# Antibody Fv variants against an enterococcal ArsC/Spx/MgsR family protein

The target was an ArsC/Spx/MgsR family protein from an unclassified Enterococcus.

Target sequence (residues cited without a prefix): MLTVYSSQNCTSSIKTKRWLEKNNVDFIEKSIAPQSMKSKDIKLLLRMIEDGPSELLNIYYKNIYCEFINHLNINELKFFLNDKPYVIQTPILVDEFRIVTGYNEFELLRFLPKRIERFDLASI

Starting Fv (heavy chain H: and light chain L:, each numbered sequentially): VH: EVQLVESGGGLVKPGGSLKLSCTASGFTFSKYDMSWVRQTPEKRLEWVAFITFDGGYKYYPDTVKGRFTISRDNAENTLYLQMSSLKSEDTAIYYCAREYAPSIDYWGLGTTLTVSS VL: DIQMTQSPSSLSASLGGRVTITCKASQDIFRFLAWYQHKPGKGPRLLIHYASKLQPGIPSRFSGSGSGRDYSFSISNLEPEDVATYYCLQSVASKSFGAGTKLELK

Modelled complex:
Amino acid sequence: MLTVYSSQNCTSSIKTKRWLEKNNVDFIEKSIAPQSMKSKDIKLLLRMIEDGPSELLNIYYKNIYCEFINHLNINELKFFLNDKPYVIQTPILVDEFRIVTGYNEFELLRFLPKRIERFDLASI
Amino acid sequence: EVQLVESGGGLVKPGGSLKLSCTASGFTFSKYDMSWVRQTPEKRLEWVAFITFDGGYKYYPDTVKGRFTISRDNAENTLYLQMSSLKSEDTAIYYCAREYAPSIDYWGLGTTLTVSS
Amino acid sequence: DIQMTQSPSSLSASLGGRVTITCKASQDIFRFLAWYQHKPGKGPRLLIHYASKLQPGIPSRFSGSGSGRDYSFSISNLEPEDVATYYCLQSVASKSFGAGTKLELK
């Protein structure tokens, strides 16, 4: 089941949700706001990323916090992200197989049914 | 050169309201997060409001939450602080501050708010 | 919240001398510490960021060091223009400032 972490007034989050709805992709939405992230959210996201929690940050804050954030334990990370939710690159799309951050129509195709998805790309 | 110019300070009675402005020049205002920091009469510095470059996120410490509202107009290169339900403890010099994470790199000259009977 | 304990609260020193100001954080701040100079009638001025990195245009007689919870700021070859109040700032969790150190010349 696809989960979409989104933030209020984020253009990329809005575009992503509209794209998913237009393409009939079911998803659960979770809002990113101060104090909104639970330990289970952090654990899910950490399981899906390869190079540490800095992958969750937008590029501006990644350049600043990368070394710091990658050395936090899970409780410290939860505290940091809940204190500074604006550093997170939204939207975050995650299912059992993959994680995608930000609005990227090419990457979003990965969430469509597999055979139809490839046919549609070849037709364009 | 980076310039931040605050205005709108003055004398206000407890319970009153006041709106501060900060005009930015010398940089692309819409690319920077911004803050308000105040200096109390005891010379302490306190971070009192934060807004992201696009206005999408705002933060306030508990001391002012619910009473202060930060906002920005990127077309006018202006930062605002709307203050209401003012208390004597809010008496301070208020500085407009440019965020260059992780720190503040430029401050304005400040504008003085006095809350007194 | 992270508390910053800045010492001393005031200093008096001679021209050409050296002073050191310290800030101790209530927990590790991972070198996310800045030092500011504040003169009356002006806005604070960033001198040092990330504990030890000097801002462009700041004289090399200003220096900073430290890690973990313990940080130091020094001015060598004191000049009359260095009369000011100095503050540290942590920015790892929200923002909190030290209480300030007022520097005067003898």

All structures and binding effects described here were computed by a prediction model, and none was measured in a laboratory.

## 1. H:Phe50→Tyr, H:Gly56→Asp and H:Ala101→Ser

This variant had lower predicted affinity than the starting design, which remained the running best. In CDR-H2, H:Tyr50 kept the contact with target Tyr86 and added a hydrogen bond to it, while H:Asp56 lost glycine's faint contact with Gln8. In CDR-H3, H:Ala101 had rested against Ile64, whereas serine only grazed Ile64 and Tyr65. A hydroxyl may have suited that hydrophobic surface poorly, although the three changes were not separated.

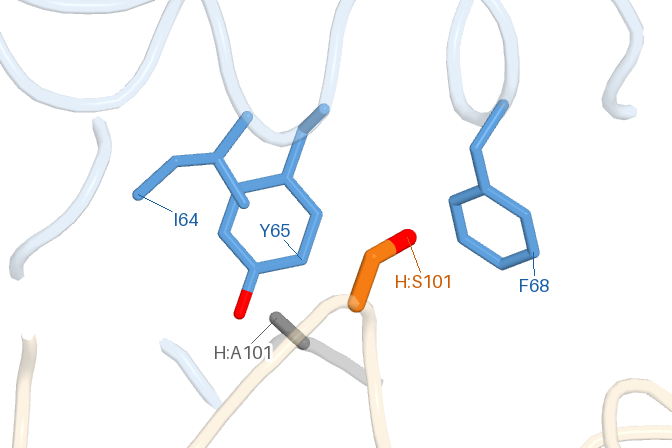
H:Ala101→Ser near target Ile64, Tyr65 and Phe68, with the old binder laid onto the new pose, the old side chain in gray, the new in orange and target residues in blue. Only one of the repeated predictions is pictured each time, with dashes for its possible hydrogen bonds; a bond that most other predictions lack is treated as absent in the text.

## 2. H:Asp33→Glu, H:Asp54→Asn and L:Val92→Phe

Predicted affinity was higher, and this variant became the running best. H:Glu33 in CDR-H1 preserved the hydrogen bond to target Tyr61. H:Asp54 in CDR-H2 had made no stable contact, but the neutral asparagine lay against the target loop at Asn9 and formed backbone-mediated hydrogen bonds with it. In CDR-L3, valine had only brushed the target, whereas L:Phe92 packed against Phe68 and Phe79 and hydrogen-bonded through its backbone to Lys84. Either the new polar anchor or the added aromatic packing could have driven the gain.

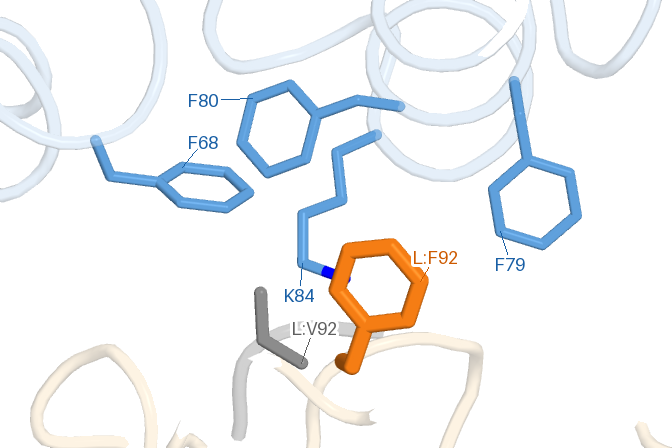
L:Val92→Phe with target Phe68, Phe79, Phe80 and Lys84.

## 3. L:Ala93→Phe and L:Ser94→Thr

These CDR-L3 changes left predicted affinity essentially unchanged, and variant 2 remained the running best. L:Phe93 kept alanine's contact with target Phe79 and also reached Asp83. L:Thr94, however, lost the backbone hydrogen bond that serine had made to Asp83. The added packing and the lost bond may have offset each other.

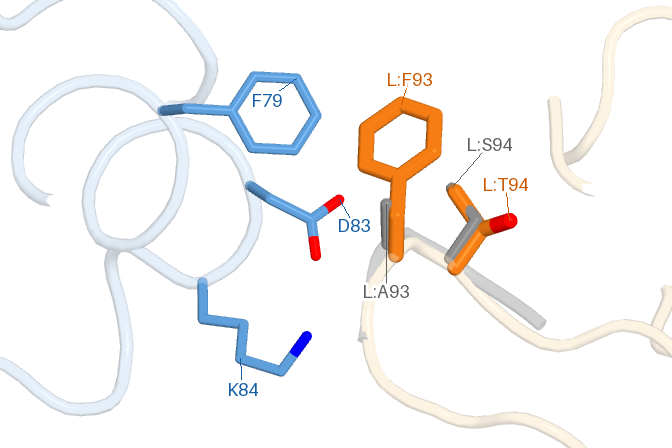
L:Ala93→Phe and L:Ser94→Thr with target Phe79, Asp83 and Lys84.

## 4. L:Phe32→Leu

This single change in CDR-L1 gave higher predicted affinity and was carried forward. Leucine lay against the same helical target residues as phenylalanine had, Tyr65 and Phe68. The new contacts arose nearby: L:Phe30 reached Leu72, L:Phe92 reached Phe80, and L:Ser94 gained a side-chain hydrogen bond to Asp83. The smaller hydrophobic residue probably let the neighboring loops settle more closely onto the target.

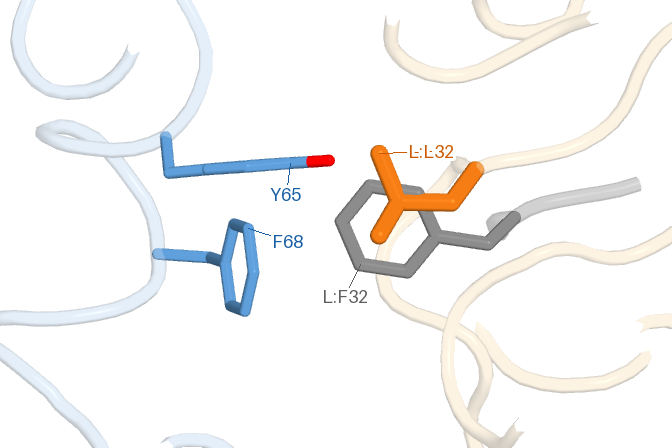
L:Phe32→Leu with target Tyr65 and Phe68.

## 5. H:Thr52→Tyr

Predicted affinity was lower with this CDR-H2 change, so variant 4 stayed the running best. Tyrosine retained threonine's packing against target Tyr86 and added a hydrogen bond to its backbone. The contacts did not explain the decline, though the large ring may have been hard to accommodate.

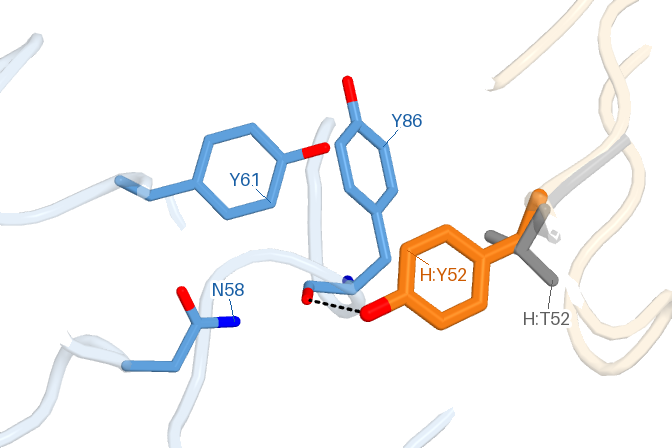
H:Thr52→Tyr with target Asn58, Tyr61 and Tyr86.

## 6. L:Ser91→Leu and L:Phe92→Leu

The pair had lower predicted affinity than the running best and was dropped. L:91 kept its backbone hydrogen bond to target Lys84. L:Phe92 had spanned Phe68, Phe79 and Phe80, but leucine met only Phe79 and Asp83 and lost its own backbone bond to Lys84. The surrounding contacts also shifted, with L:Leu32 leaving Phe68 and L:Phe30 leaving Leu72. Leucine seemed less able to cover the target's phenylalanine cluster, although the extra bulk at L:91 may have contributed.

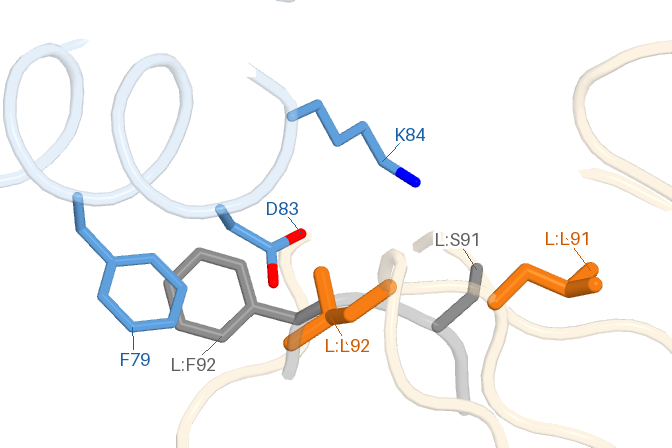
L:Phe92→Leu and L:Ser91→Leu with target Phe79, Asp83 and Lys84, the old binder laid onto the new pose.

## 7. L:Phe30→Val

Predicted affinity was much lower after this CDR-L1 change, which was not kept. Valine still contacted target Phe68 and Leu72 and additionally met Glu76. However, L:Asp28 now sat close to the like-charged Glu76, and H:Asn54 lost its packing and a hydrogen bond at Asn9. Removing the ring appeared to shift the whole Fv, creating repulsion on the light-chain side and loosening the heavy-chain anchor.

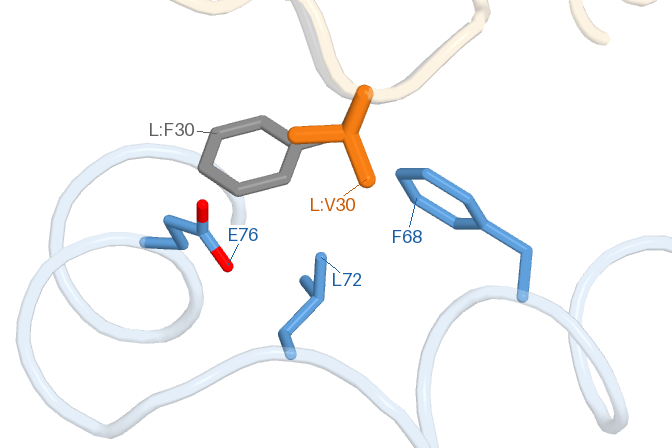
L:Phe30→Val with target Phe68, Leu72 and Glu76, the old binder laid onto the new pose.

## 8. H:Tyr57→Asn and L:Tyr50→Glu

This variant was much lower in predicted affinity and was set aside. H:Tyr57 in CDR-H2 had lain across target Pro34, Pro85 and Tyr86, whereas asparagine only skimmed Ile32 and Tyr86. H:Asn54 also lost its backbone hydrogen bond to Asn9. In CDR-L2, glutamate gave up tyrosine's marginal contact with Phe68. Since proline rings pack well against aromatic faces, the loss of H:Tyr57 was a plausible cause, but the new charge could also have mattered.

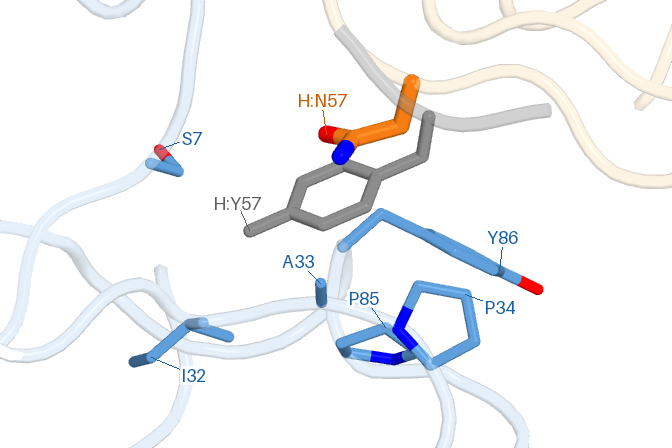
H:Tyr57→Asn with target Ser7, Ile32, Ala33, Pro34, Pro85 and Tyr86.

## 9. H:Tyr57→His

Histidine gave lower predicted affinity, and the running best kept tyrosine. The smaller, more polar ring held on to target Tyr86 but lost both Pro34 and Pro85, and H:Asn54 no longer packed against Asn9. This isolated change suggested that the site needed a ring large enough to reach the prolines.

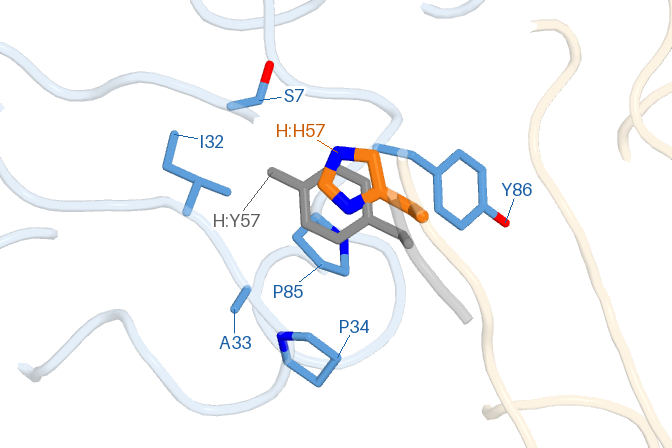
H:Tyr57→His with target Ser7, Ile32, Ala33, Pro34, Pro85 and Tyr86.

## 10. H:Phe50→Val and H:Ala101→Trp

Predicted affinity was much lower, and both changes were discarded. In the running best, H:Phe50 contacted target Tyr86 and H:Ala101 contacted Tyr61. The variant could not be placed reliably on the target, so its contacts were unknown. Tryptophan may have been too bulky for a site occupied by a methyl group, while valine may have left a gap beside Tyr86.

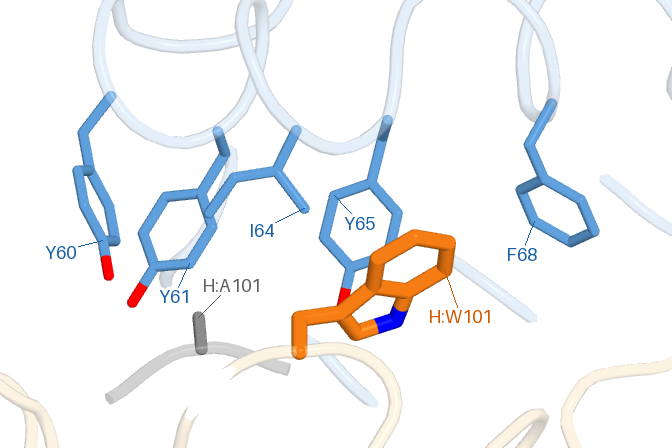
H:Ala101→Trp with target Tyr60, Tyr61, Ile64, Tyr65 and Phe68.

## 11. H:Phe50→Val, H:Asn54→Ser and H:Tyr100→Met

The combination had lower predicted affinity and did not replace the running best. H:Val50 lost target Tyr86, and H:Ser54 lost all of asparagine's interactions with Asn9. H:Met100 in CDR-H3 was as peripheral to Tyr60 as tyrosine had been. New packing elsewhere, including H:Phe53 against Tyr60, apparently did not compensate for the shortened CDR-H2 side chains.

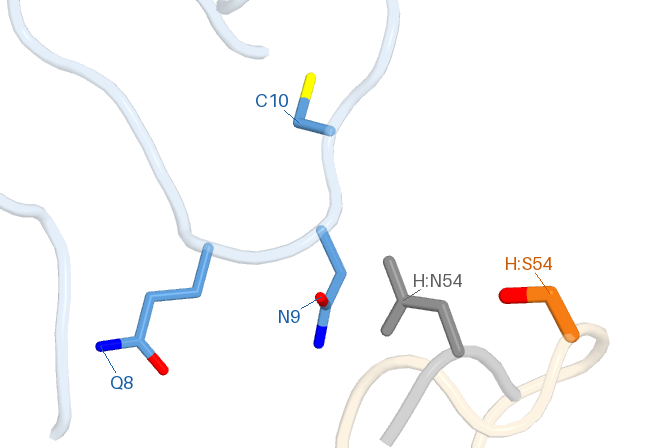
H:Asn54→Ser with target Gln8, Asn9 and Cys10.

## 12. H:Asn54→Thr, L:Leu32→Ile and L:Ser94→Arg

Much lower predicted affinity followed, leaving variant 4 in place. Like serine, threonine at H:54 failed to engage target Asn9. L:Ile32 retained the contacts with Tyr65 and Phe68. L:Arg94 kept the backbone hydrogen bond to Asp83 but lost the side-chain one and, despite its positive charge, formed no salt bridge there. The lost hydrogen bonds offered a likely explanation, though no change was tested alone.

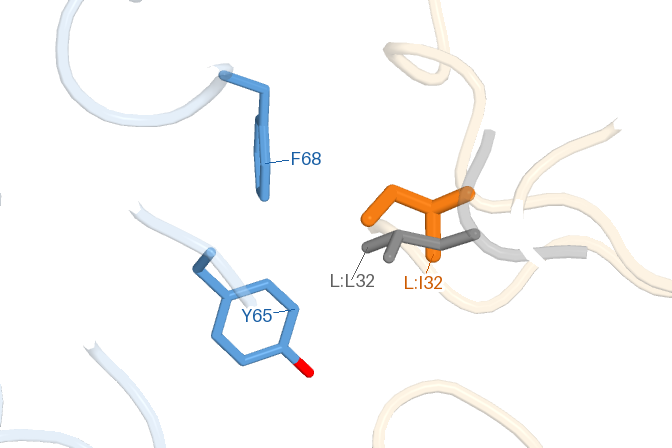
L:Leu32→Ile with target Tyr65 and Phe68.

## 13. H:Tyr59→Met and L:Ala93→Gly

Predicted affinity was higher, making this variant the running best. H:Tyr59 in CDR-H2 had lacked a stable contact, whereas the flexible, hydrophobic methionine joined H:Tyr57 against target Pro34, Pro85 and Tyr86. L:Gly93 gave up most of alanine's contact with Phe79, but framework residue L:Ile2 now met that ring, and L:Phe92 extended to Leu72. H:Asn54 lost its packing against Asn9 while keeping its hydrogen bonds. Better coverage of the prolines, a closer light-chain fit or both may have produced the gain.

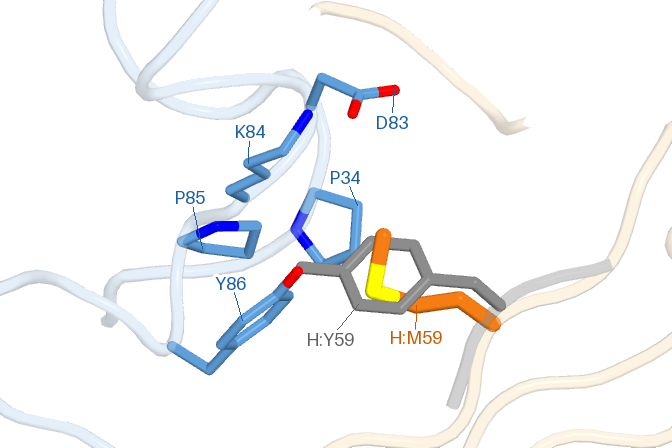
H:Tyr59→Met with target Pro34, Asp83, Lys84, Pro85 and Tyr86.

## 14. H:Glu33→Thr, H:Thr52→Asn and L:Phe92→Tyr

This variant was lower in predicted affinity than the running best and was not retained. The shorter H:Thr33 lost the hydrogen bond to target Tyr61, H:Asn52 kept only slight contact with Tyr86, and H:Met59 lost Pro85. L:Tyr92 preserved the aromatic packing and exchanged the Leu72 contact for a hydrogen bond to the Glu76 backbone. The heavy-chain losses may have outweighed that bond, but the individual effects were unresolved.

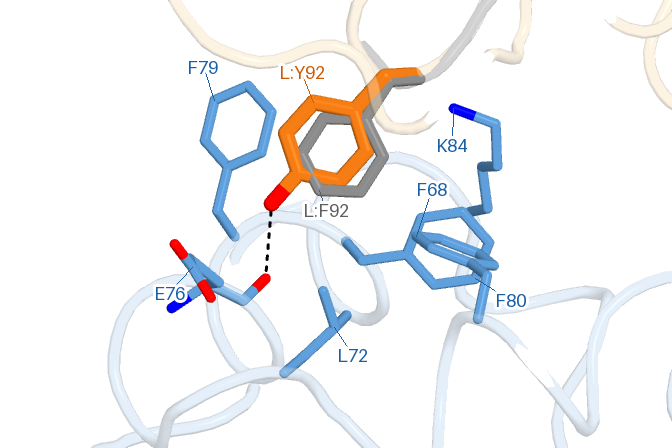
L:Phe92→Tyr with target Phe68, Leu72, Glu76, Phe79, Phe80 and Lys84.

## Final design

Variant 13 was the best overall, with a confidently modelled interface and much higher predicted affinity than the starting design. It carried H:Asp33→Glu, H:Asp54→Asn, H:Tyr59→Met, L:Phe32→Leu, L:Val92→Phe and L:Ala93→Gly.

Final sequence: VH: EVQLVESGGGLVKPGGSLKLSCTASGFTFSKYEMSWVRQTPEKRLEWVAFITFNGGYKMYPDTVKGRFTISRDNAENTLYLQMSSLKSEDTAIYYCAREYAPSIDYWGLGTTLTVSS VL: DIQMTQSPSSLSASLGGRVTITCKASQDIFRLLAWYQHKPGKGPRLLIHYASKLQPGIPSRFSGSGSGRDYSFSISNLEPEDVATYYCLQSFGSKSFGAGTKLELK

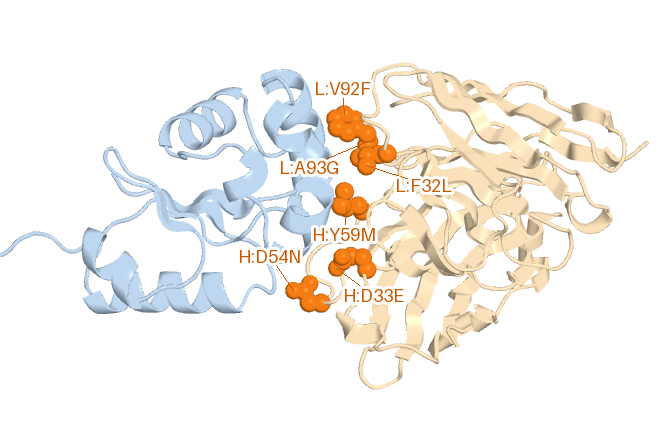
The final complex, with the target in pale blue, the binder in pale orange and side chains that differ from the start as orange spheres.

## What the predictions favored

The predictions favored hydrophobic coverage of two target patches. The light chain covered Tyr65, Phe68, Leu72, Phe79 and Phe80, best with phenylalanine at L:30 and L:92 and the smaller leucine at L:32. The heavy chain covered Pro34, Pro85 and Tyr86, best with H:Tyr57 and H:Met59, supported by H:Phe50 and the compact H:Thr52. Single changes supported the choices at L:30, L:32, H:52 and H:57, while the others rested on combined changes.

The favored polar anchors were H:Glu33 to target Tyr61, H:Asn54 to Asn9, L:Ser94 to Asp83, and the CDR-L3 backbone to Lys84. The best design also kept small residues at H:101 and L:93.

The predictions argued against shrinking the rings at L:30 and H:57 or placing tyrosine at H:52. Less directly, they disfavored valine at H:50, short hydroxyl side chains at H:54, polar or bulky residues at H:101, and an acidic group close to target Glu76. An added hydrogen bond did not by itself ensure higher predicted affinity.